Mutating a nanobody against a lipocalin-like protein

The starting design is a 125-residue nanobody (VHH) that sits with all three CDR loops against its target, a lipocalin-like domain-containing protein from the Terrabacteria group. The structures and binding effects described here come from modelling, and none is an experimental finding.

Target sequence: MERRTPFVGTWDVVSSPDFDYDYLSMEVAPYVRLRQEGGRIVGNYQVGLQTGNLDGWLEGADRVVFSFEGMDELDPVNGAGTLSLKDDRLTFVLRYHQGDGFTYECERRR

Starting nanobody: QVQLQESGGGLVQPGGSLRLSCAASGLTFSTHPMGWFRQAPGKEREFVAMISPSGGITDYADSVKGRFTISRDNGKNTVYLQMDSLKPEDTAVYYCAAKSGVAFAPMTESRVASWGQGTQVTVSS

Modelled complex:
Amino acid sequence: MERRTPFVGTWDVVSSPDFDYDYLSMEVAPYVRLRQEGGRIVGNYQVGLQTGNLDGWLEGADRVVFSFEGMDELDPVNGAGTLSLKDDRLTFVLRYHQGDGFTYECERRR
Amino acid sequence: QVQLQESGGGLVQPGGSLRLSCAASGLTFSTHPMGWFRQAPGKEREFVAMISPSGGITDYADSVKGRFTISRDNGKNTVYLQMDSLKPEDTAVYYCAAKSGVAFAPMTESRVASWGQGTQVTVSS
Repeated sequence: MERRTPFVGTWDVVSSPDFDYDYLSMEVAPYVRLRQEGGRIVGNYQVGLQTGNLDGWLEGADRVVFSFEGMDELDPVNGAGTLSLKDDRLTFVLRYHQGDGFTYECERRR
Repeated sequence: QVQLQESGGGLVQPGGSLRLSCAASGLTFSTHPMGWFRQAPGKEREFVAMISPSGGITDYADSVKGRFTISRDNGKNTVYLQMDSLKPEDTAVYYCAAKSGVAFAPMTESRVASWGQGTQVTVSS
């Protein structure tokens, strides 16, 4: 797949069912940045006090399944997650190894 | 600004039970791991138990496993510590703690953003 997927670009996190926006934006405006490298989708993100990177694959036309690693403040974190695209809205999900899962709703940065 | 207030401490005989409560006010209670620490006279404060934001994952110090149960009610912004089969060595001031990050990872004192003021538990015949 050599064509650029609709996932590529920078996505702003605008809300979450799990967090108040004030927490998510306490250091920077929260985001996930995605690029395509061959058959893979890779990126980096910051949500609240957590920064990390992700690496995954397209699963169908509108979904990415990925693994991630990062830091939640000083705590190393890792796990799996998904990106789902519908009507130009991106749903970004992190599920921590031996931990909870959190969901972030994103809009494309213009 | 999270404020934590413990209650439920007191004097109990060995083998007895107590239930501690910690009421939280302020931001983001339901999104942070919560925990309990304790400090006996002349000793360093030590970890007792922690619970994930959803309540689905818990961890305990070896010395209390099987006797203590941590739980939380996010609708009431409250975390609990049920203490059963109490021993004299459980005598301490018990502190409620809120973790600064959201990940369920070992809670050390440097990872605690907010402490309660403590409640005394005394186990004596």

Residues are numbered sequentially along each chain, not by an antibody scheme. In CDR1, T31 and H32 rest against target F19 and Y23. In CDR2, S54 hydrogen-bonds to target D100 and I57 lies over target G99. CDR3 runs along the target's acidic stretch from D72 to D75, with V102 also reaching target F19 and Y23. Each design below is compared with the parent, meaning the best design up to that point.

Design 1. S100, in CDR3, hydrogen-bonds to target E73. With budget only for variants predicted to improve binding, does S100L qualify? Result: It qualifies; predicted binding goes up, and this design becomes the parent. The leucine gives up the bond to E73, but rests against target L49 and makes a backbone hydrogen bond to target Y23. Elsewhere, T31 picks up target D18 and F102, and P53 meets target D100, while I57 and V102 each lose some contact. Nonpolar packing probably repays more here than the serine's exposed hydrogen bond did.

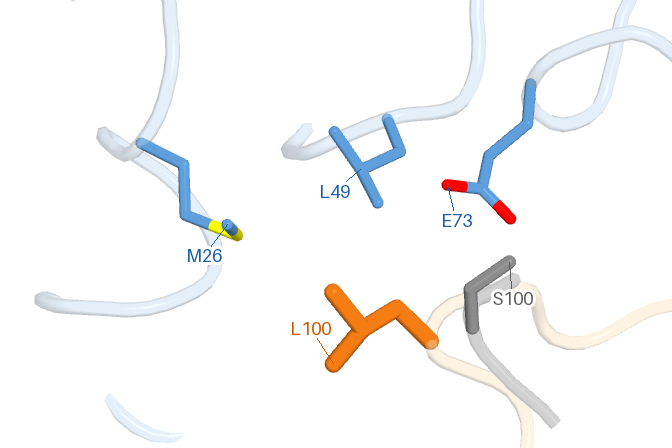
S100L beside target M26, L49 and E73, with the old side chain gray, the new one orange and target residues blue. The close-ups each come from a single predicted structure, whose polar contacts are dashed; the discussion ignores those that don't recur across predictions.

Design 2. The parent's L100 touches target L49 and bonds through its backbone to target Y23. If L100E were made, would predicted binding suffer? Result: Yes, severely. The model can no longer place the nanobody reliably, so there are no new contacts to read. A likely cause is that glutamate replaces a nonpolar contact with a negative charge near target E73.

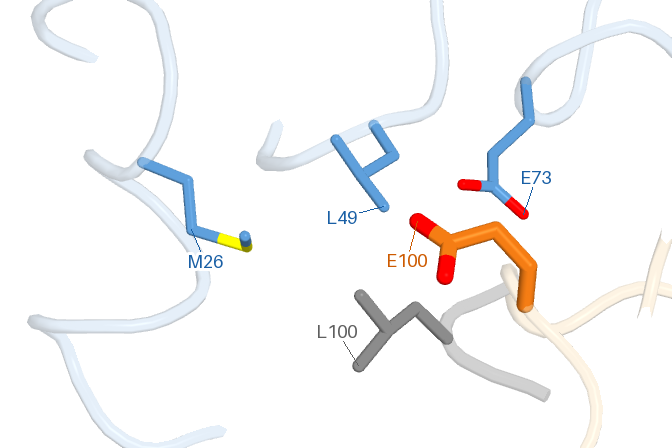
L100E, laid onto the parent's pose, with target M26, L49 and E73.

Design 3. G101, in CDR3, only grazes target Y23, Q50, D72 and E73. Is G101K expected to increase affinity? Result: No; a large decrease is expected, and no trustworthy complex emerges. Lysine might seem a good partner for the nearby acids, but there may be no room for a side chain, or the loop may need a backbone shape that glycine adopts most easily.

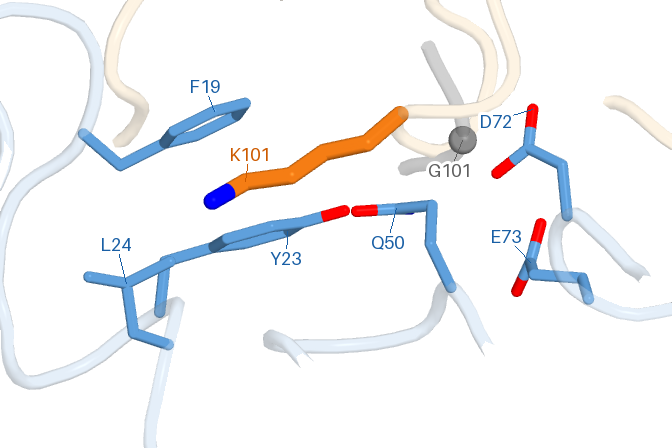
G101K, laid onto the parent's pose, among target F19, Y23, L24, Q50, D72 and E73.

Design 4. H32, in CDR1, leans on Y23 in a helix of the target. What verdict would you give H32Y? Result: Unfavourable; predicted binding goes down. The tyrosine hardly reaches target Y23. T31 loses target D18 and F102, and P53 loses target D100, although S52, I57 and V102 gain contacts. The larger ring appears to shift the loops without adding useful packing of its own.

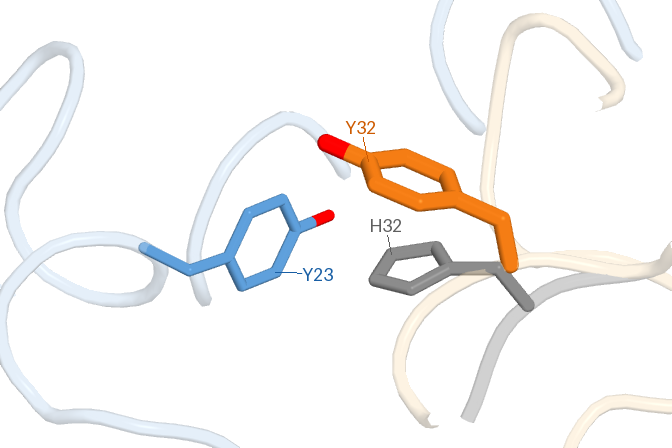
H32Y next to target Y23.

Design 5. A103, in CDR3, sits against target D72 and hydrogen-bonds to it through the backbone. Does A103Y earn a place in a budget reserved for predicted improvements? Result: It doesn't; computed binding falls. The tyrosine keeps both interactions with D72, adds contact with target V77 and Y96, and hydrogen-bonds to the backbone of target H97. These contacts do not explain the decline, and they show that touching more of the target need not make a better design.

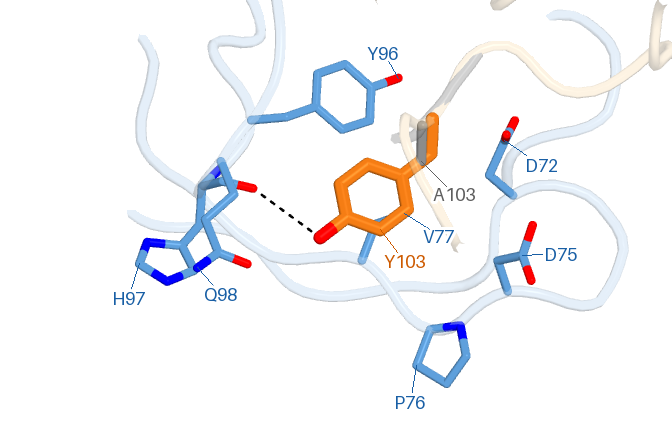
A103Y with target D72, V77, Y96, H97 and their neighbours.

Design 6. V102, in CDR3, nestles among target F19, Q50, Y96 and F102, with a backbone hydrogen bond to target D72. Would V102F harm modelled binding? Result: Yes, binding is predicted to suffer. The new ring keeps those partners and also presses on target Y23 and D72. However, L100 loses its backbone bond to target Y23, and T31 loses target F102. This largely aromatic pocket probably takes a larger group only by displacing the surrounding loops.

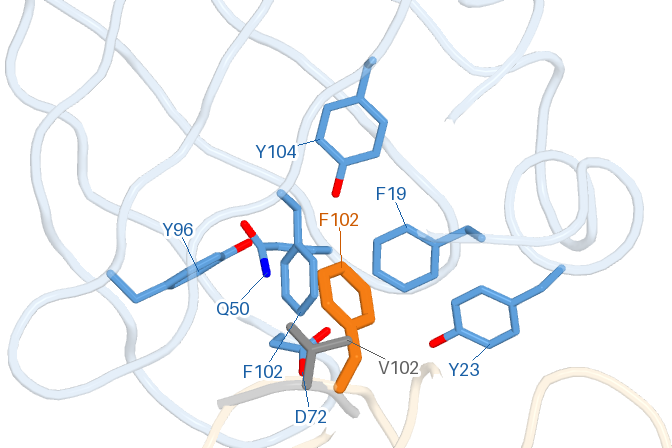
V102F among target F19, Y23, Q50, D72, Y96, F102 and Y104.

Design 7. The same valine meets the pocket with its side chain and target D72 with its backbone. Is V102P expected to raise affinity? Result: No; a steep drop is expected, and the binding pose becomes uncertain. Proline is close to valine in size, but it has no backbone NH to donate and it constrains the loop. Either property could disrupt the bond to D72.

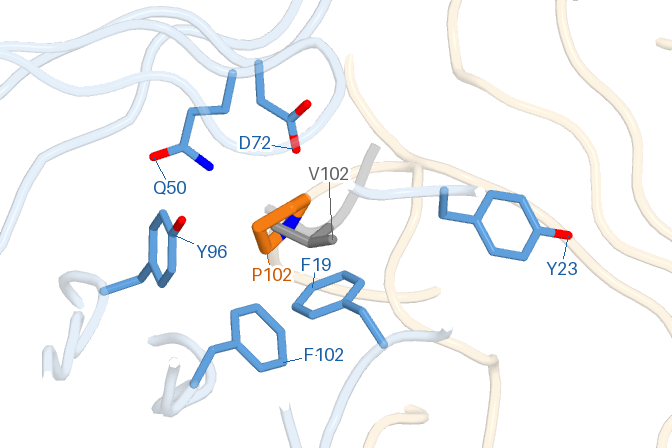
V102P with target F19, Y23, Q50, D72, Y96 and F102.

Design 8. L100 lies against target L49, with its backbone bonded to target Y23. How would you judge L100D? Result: Unfavourable; modelled binding goes down, though less than with glutamate. The aspartate touches target E73 and puts its charge close to both E73 and D75. V102 also loses target Y96, among other shifts. Repulsion from the acidic stretch is a plausible reason why both acids do poorly at this position.

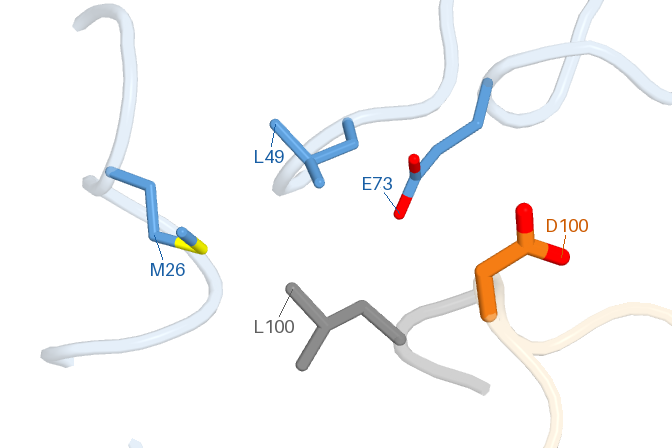
L100D near target M26, L49 and E73.

Design 9. H32 rests on target Y23. If only predicted gains are worth paying for, does H32N qualify? Result: It doesn't; predicted binding goes down. Asparagine makes no lasting contact with the target, and T31 and P53 lose the same partners as with H32Y. Since both a larger and a smaller residue fall short, histidine's particular shape may help to position CDR1.

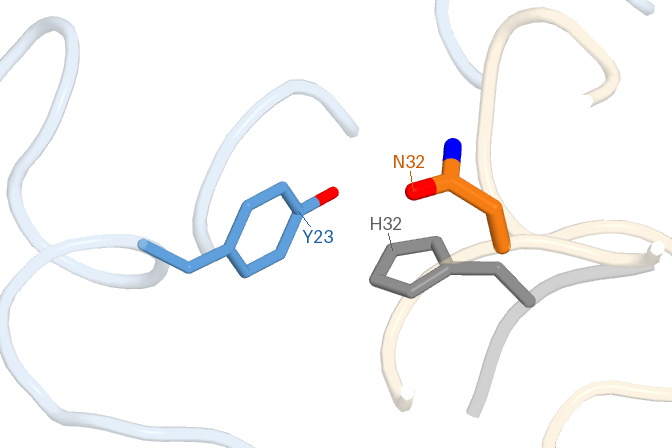
H32N next to target Y23.

Design 10. P53, in CDR2, touches target D100. If P53I were made, would predicted binding suffer? Result: No, it is predicted to improve, and this design becomes the parent. I53 makes a backbone hydrogen bond to target D100 and lies against target F102. S52 now bonds to D100 too, and I57 regains target G99. Replacing proline frees a backbone NH for the aspartate and offers a branched side chain to the aromatic ring. Together these apparently outweigh the loss of T31's contacts with target D18 and F102, and of H32's with target Y23.

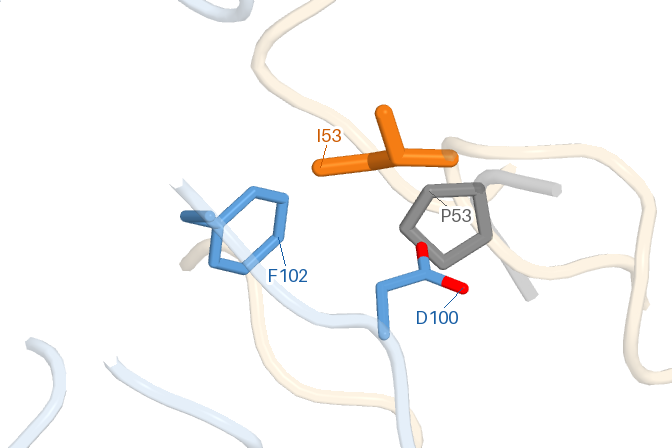
P53I with target D100 and F102.

Design 11. In this parent, G101 makes a backbone hydrogen bond to target E73, while F104, also in CDR3, just brushes target Q98 and G99. Are G101V and F104L together expected to increase affinity? Result: No; a large decrease is expected, with no dependable pose. Losing the glycine is a reasonable suspect after G101K, but this pair cannot separate its effect from that of F104L.

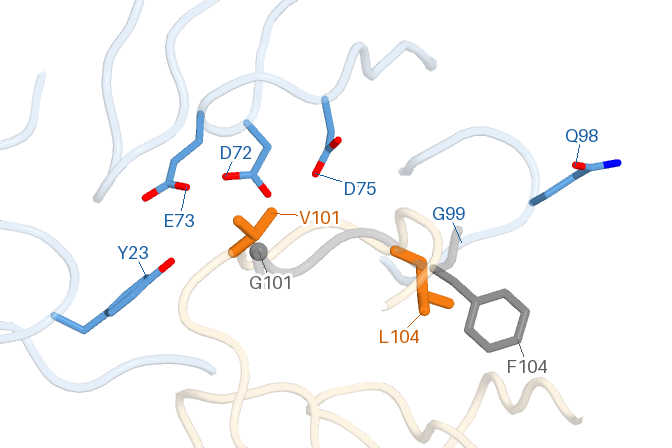
G101V and F104L with target Y23, D72, E73, D75, Q98 and G99.

Design 12. I53 bonds to target D100 and touches target F102, and I57 covers target G99. What verdict would you give I53V with I57V? Result: Neutral; predicted binding is about flat, and the parent stays. Both valines keep the contacts of the isoleucines, while V102 shifts from target Q50 and Y96 toward Y23. Slightly shorter branched side chains seem sufficient at these CDR2 positions.

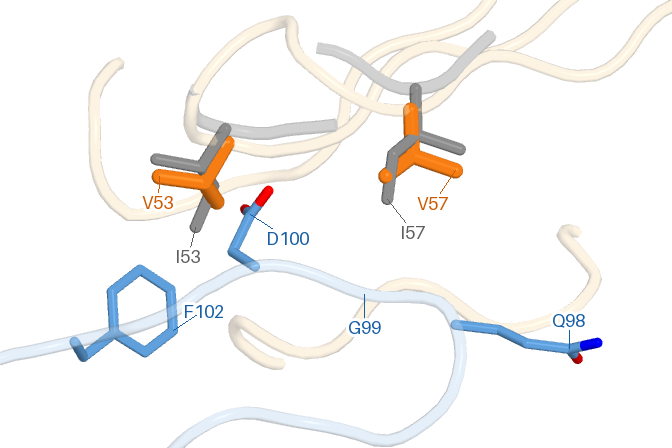
I53V and I57V with target Q98, G99, D100 and F102.

Design 13. R111, late in CDR3, lies against target D75 and forms a salt bridge with it. Does R111L qualify for a budget limited to predicted improvements? Result: It doesn't; computed binding falls sharply. Leucine scarcely reaches D75, A103 loses its packing against target D72, and V102 shifts in its pocket. The lost salt bridge is the likeliest cause, since leucine has neither arginine's charge nor its reach.

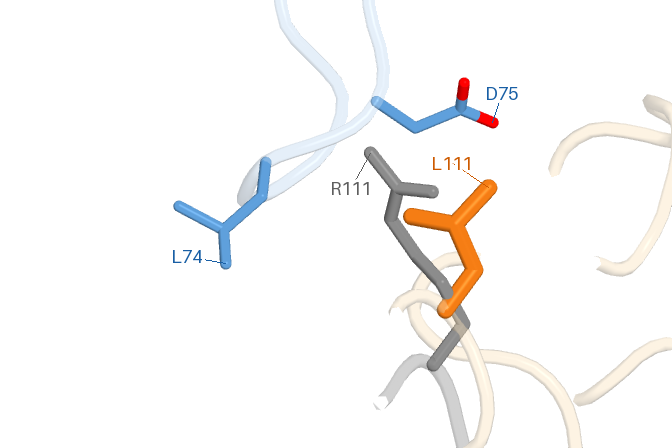
R111L beside target L74 and D75.

Design 14. V102 contacts target F19, Q50, Y96 and F102 and bonds to target D72. Would V102G cost any predicted binding? Result: Yes, a great deal, and the model finds no settled placement. Glycine keeps a backbone NH but would leave the pocket empty and the loop more flexible. Taken with phenylalanine and proline, this suggests that the position needs both a moderately sized nonpolar side chain and a free NH.

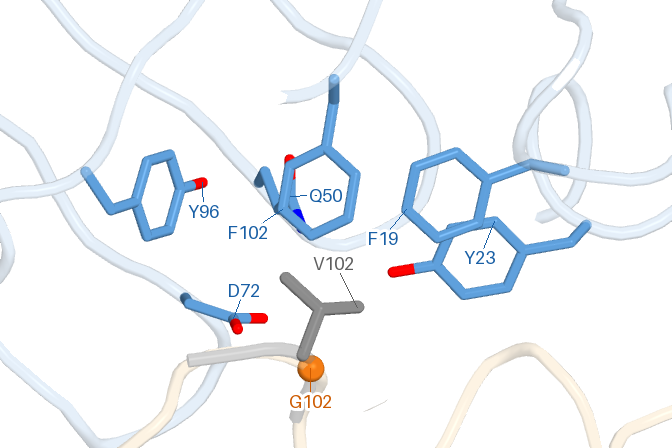
V102G among target F19, Y23, Q50, D72, Y96 and F102.

Design 15. R111 pairs its positive charge with target D75. Is R111Y expected to increase affinity? Result: No; a large decrease is expected, and the complex cannot be modelled with confidence. Tyrosine is long and can donate a hydrogen bond, but like leucine it is uncharged. The two results point to charge as what this position supplies.

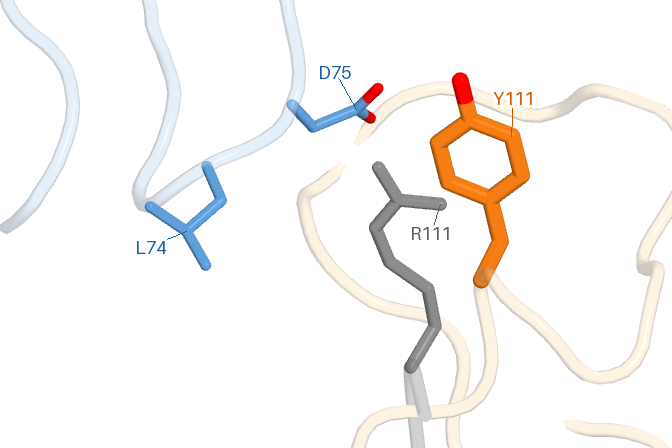
R111Y beside target L74 and D75.

Design 16. In CDR3, K99 forms a salt bridge with target D75, and A105 makes only glancing contact with the same residue. What is your verdict on K99R with A105L? Result: Favourable; predicted binding goes up, and this design becomes the parent. R99 keeps the salt bridge and L105 settles against D75. L100 gains target L74, while A103 loses its packing against target D72. Arginine's broader charged group and leucine's bulk may enclose D75 more snugly, but neither mutation can be credited alone.

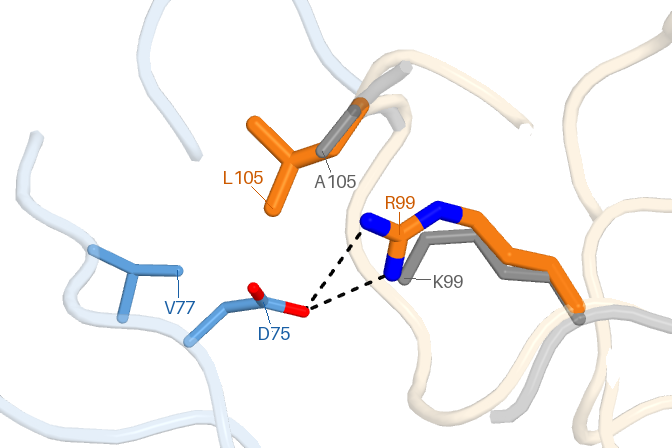
K99R and A105L with target D75 and V77.

Design 17. I53 touches target F102 and bonds through its backbone to target D100, which S54 holds through both backbone and side chain. With budget only for predicted gains, does I53T with S54Q qualify? Result: It doesn't; predicted binding goes down. T53 keeps its backbone bond but loses target F102. Q54 keeps its own backbone bond, touches target D100 and F102, and trades the side-chain bond to D100 for one to target D18. The more polar residue at 53, the loss of serine's short-range bond, or both could be responsible.

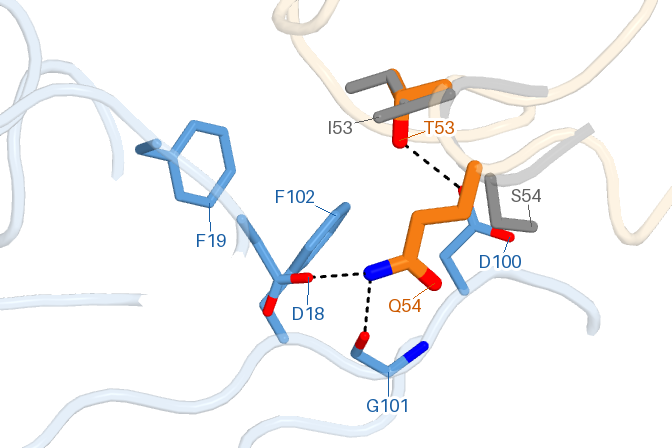
I53T and S54Q with target D18, F19, D100, G101 and F102.

Design 18. G101 hydrogen-bonds through its backbone to target E73. If G101M were made, would modelled binding suffer? Result: Yes, heavily, and no reliable pose is found. Methionine is flexible and uncharged, yet it fares as poorly as lysine did. This supports the idea that the difficulty lies in having a side chain here, whether through crowding or backbone shape.

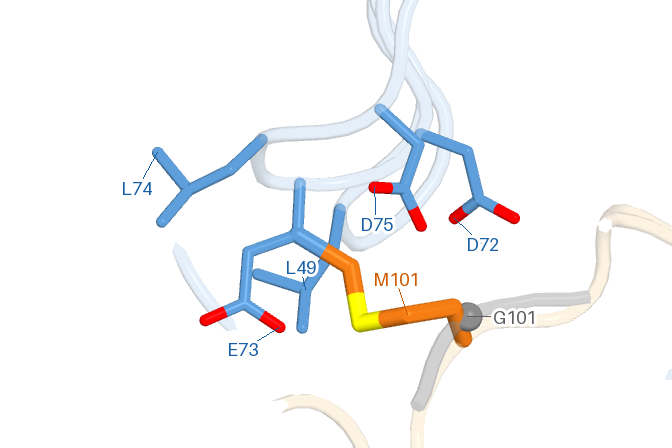
G101M with target L49, D72, E73, L74 and D75.

Design 19. I57 lies over target G99, and R111 touches target L74 and D75 while forming its salt bridge to D75. Is I57R with R111L expected to increase affinity? Result: No; a large decrease is expected. R57 rests against target D100 without forming a salt bridge, and L111 is almost clear of D75. S52 and I53 lose their bonds to target D100, and T31 loses target F19, despite some new packing elsewhere. R111L was already very damaging alone in an earlier parent, so the effect of I57R remains uncertain.

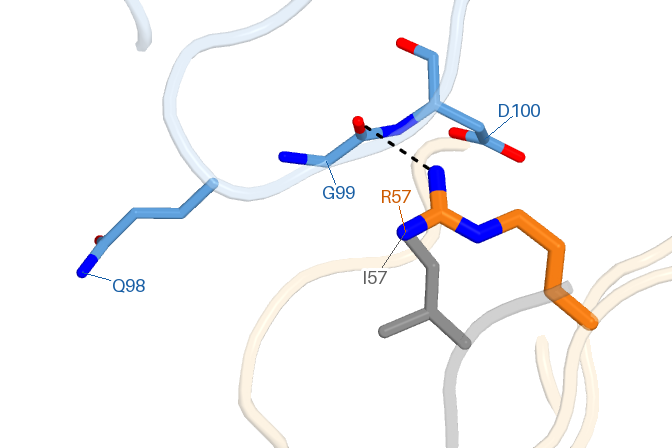
I57R near target Q98, G99 and D100.

The best design overall is design 16, which carries P53I, K99R, S100L and A105L. It is predicted to bind far better than the starting nanobody, and its interface is modelled with confidence.

Final nanobody: QVQLQESGGGLVQPGGSLRLSCAASGLTFSTHPMGWFRQAPGKEREFVAMISISGGITDYADSVKGRFTISRDNGKNTVYLQMDSLKPEDTAVYYCAARLGVAFLPMTESRVASWGQGTQVTVSS

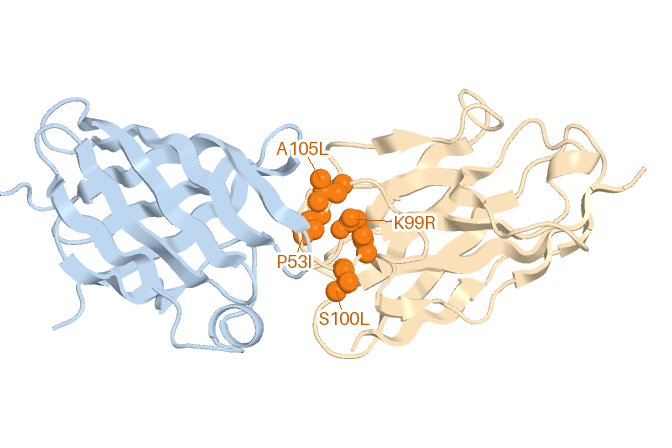
The whole final complex, with the target pale blue, the nanobody pale orange and the side chains that differ from the start as orange spheres.

The predictions favour a binder that meets the target's acidic stretch with both positive charge and backbone hydrogen bonds. Target D75 pairs with arginines at binder positions 99 and 111, with L105 alongside, and the charge at 111 appears especially important. The backbone of G101, V102 and A103 bonds to target E73 and D72. This segment does best with glycine at 101, alanine at 103, and valine at 102 filling the pocket of target F19, Q50, Y96 and F102. Position 100 favours leucine, which in the final design lies against target E73 and L74.

The other anchor is target D100, held by S52, S54 and the backbone of position 53. Branched nonpolar residues suit 53 and 57, over target F102 and G99, and valines there are predicted to serve about as well as isoleucines. In CDR1, T31 covers target F19 and Y23, and histidine is preferred to tyrosine or asparagine at 32.

The predictions argue against acids at binder position 100, side chains at 101, proline or glycine at 102, aromatic bulk at 102 or 103, and uncharged replacements for R111.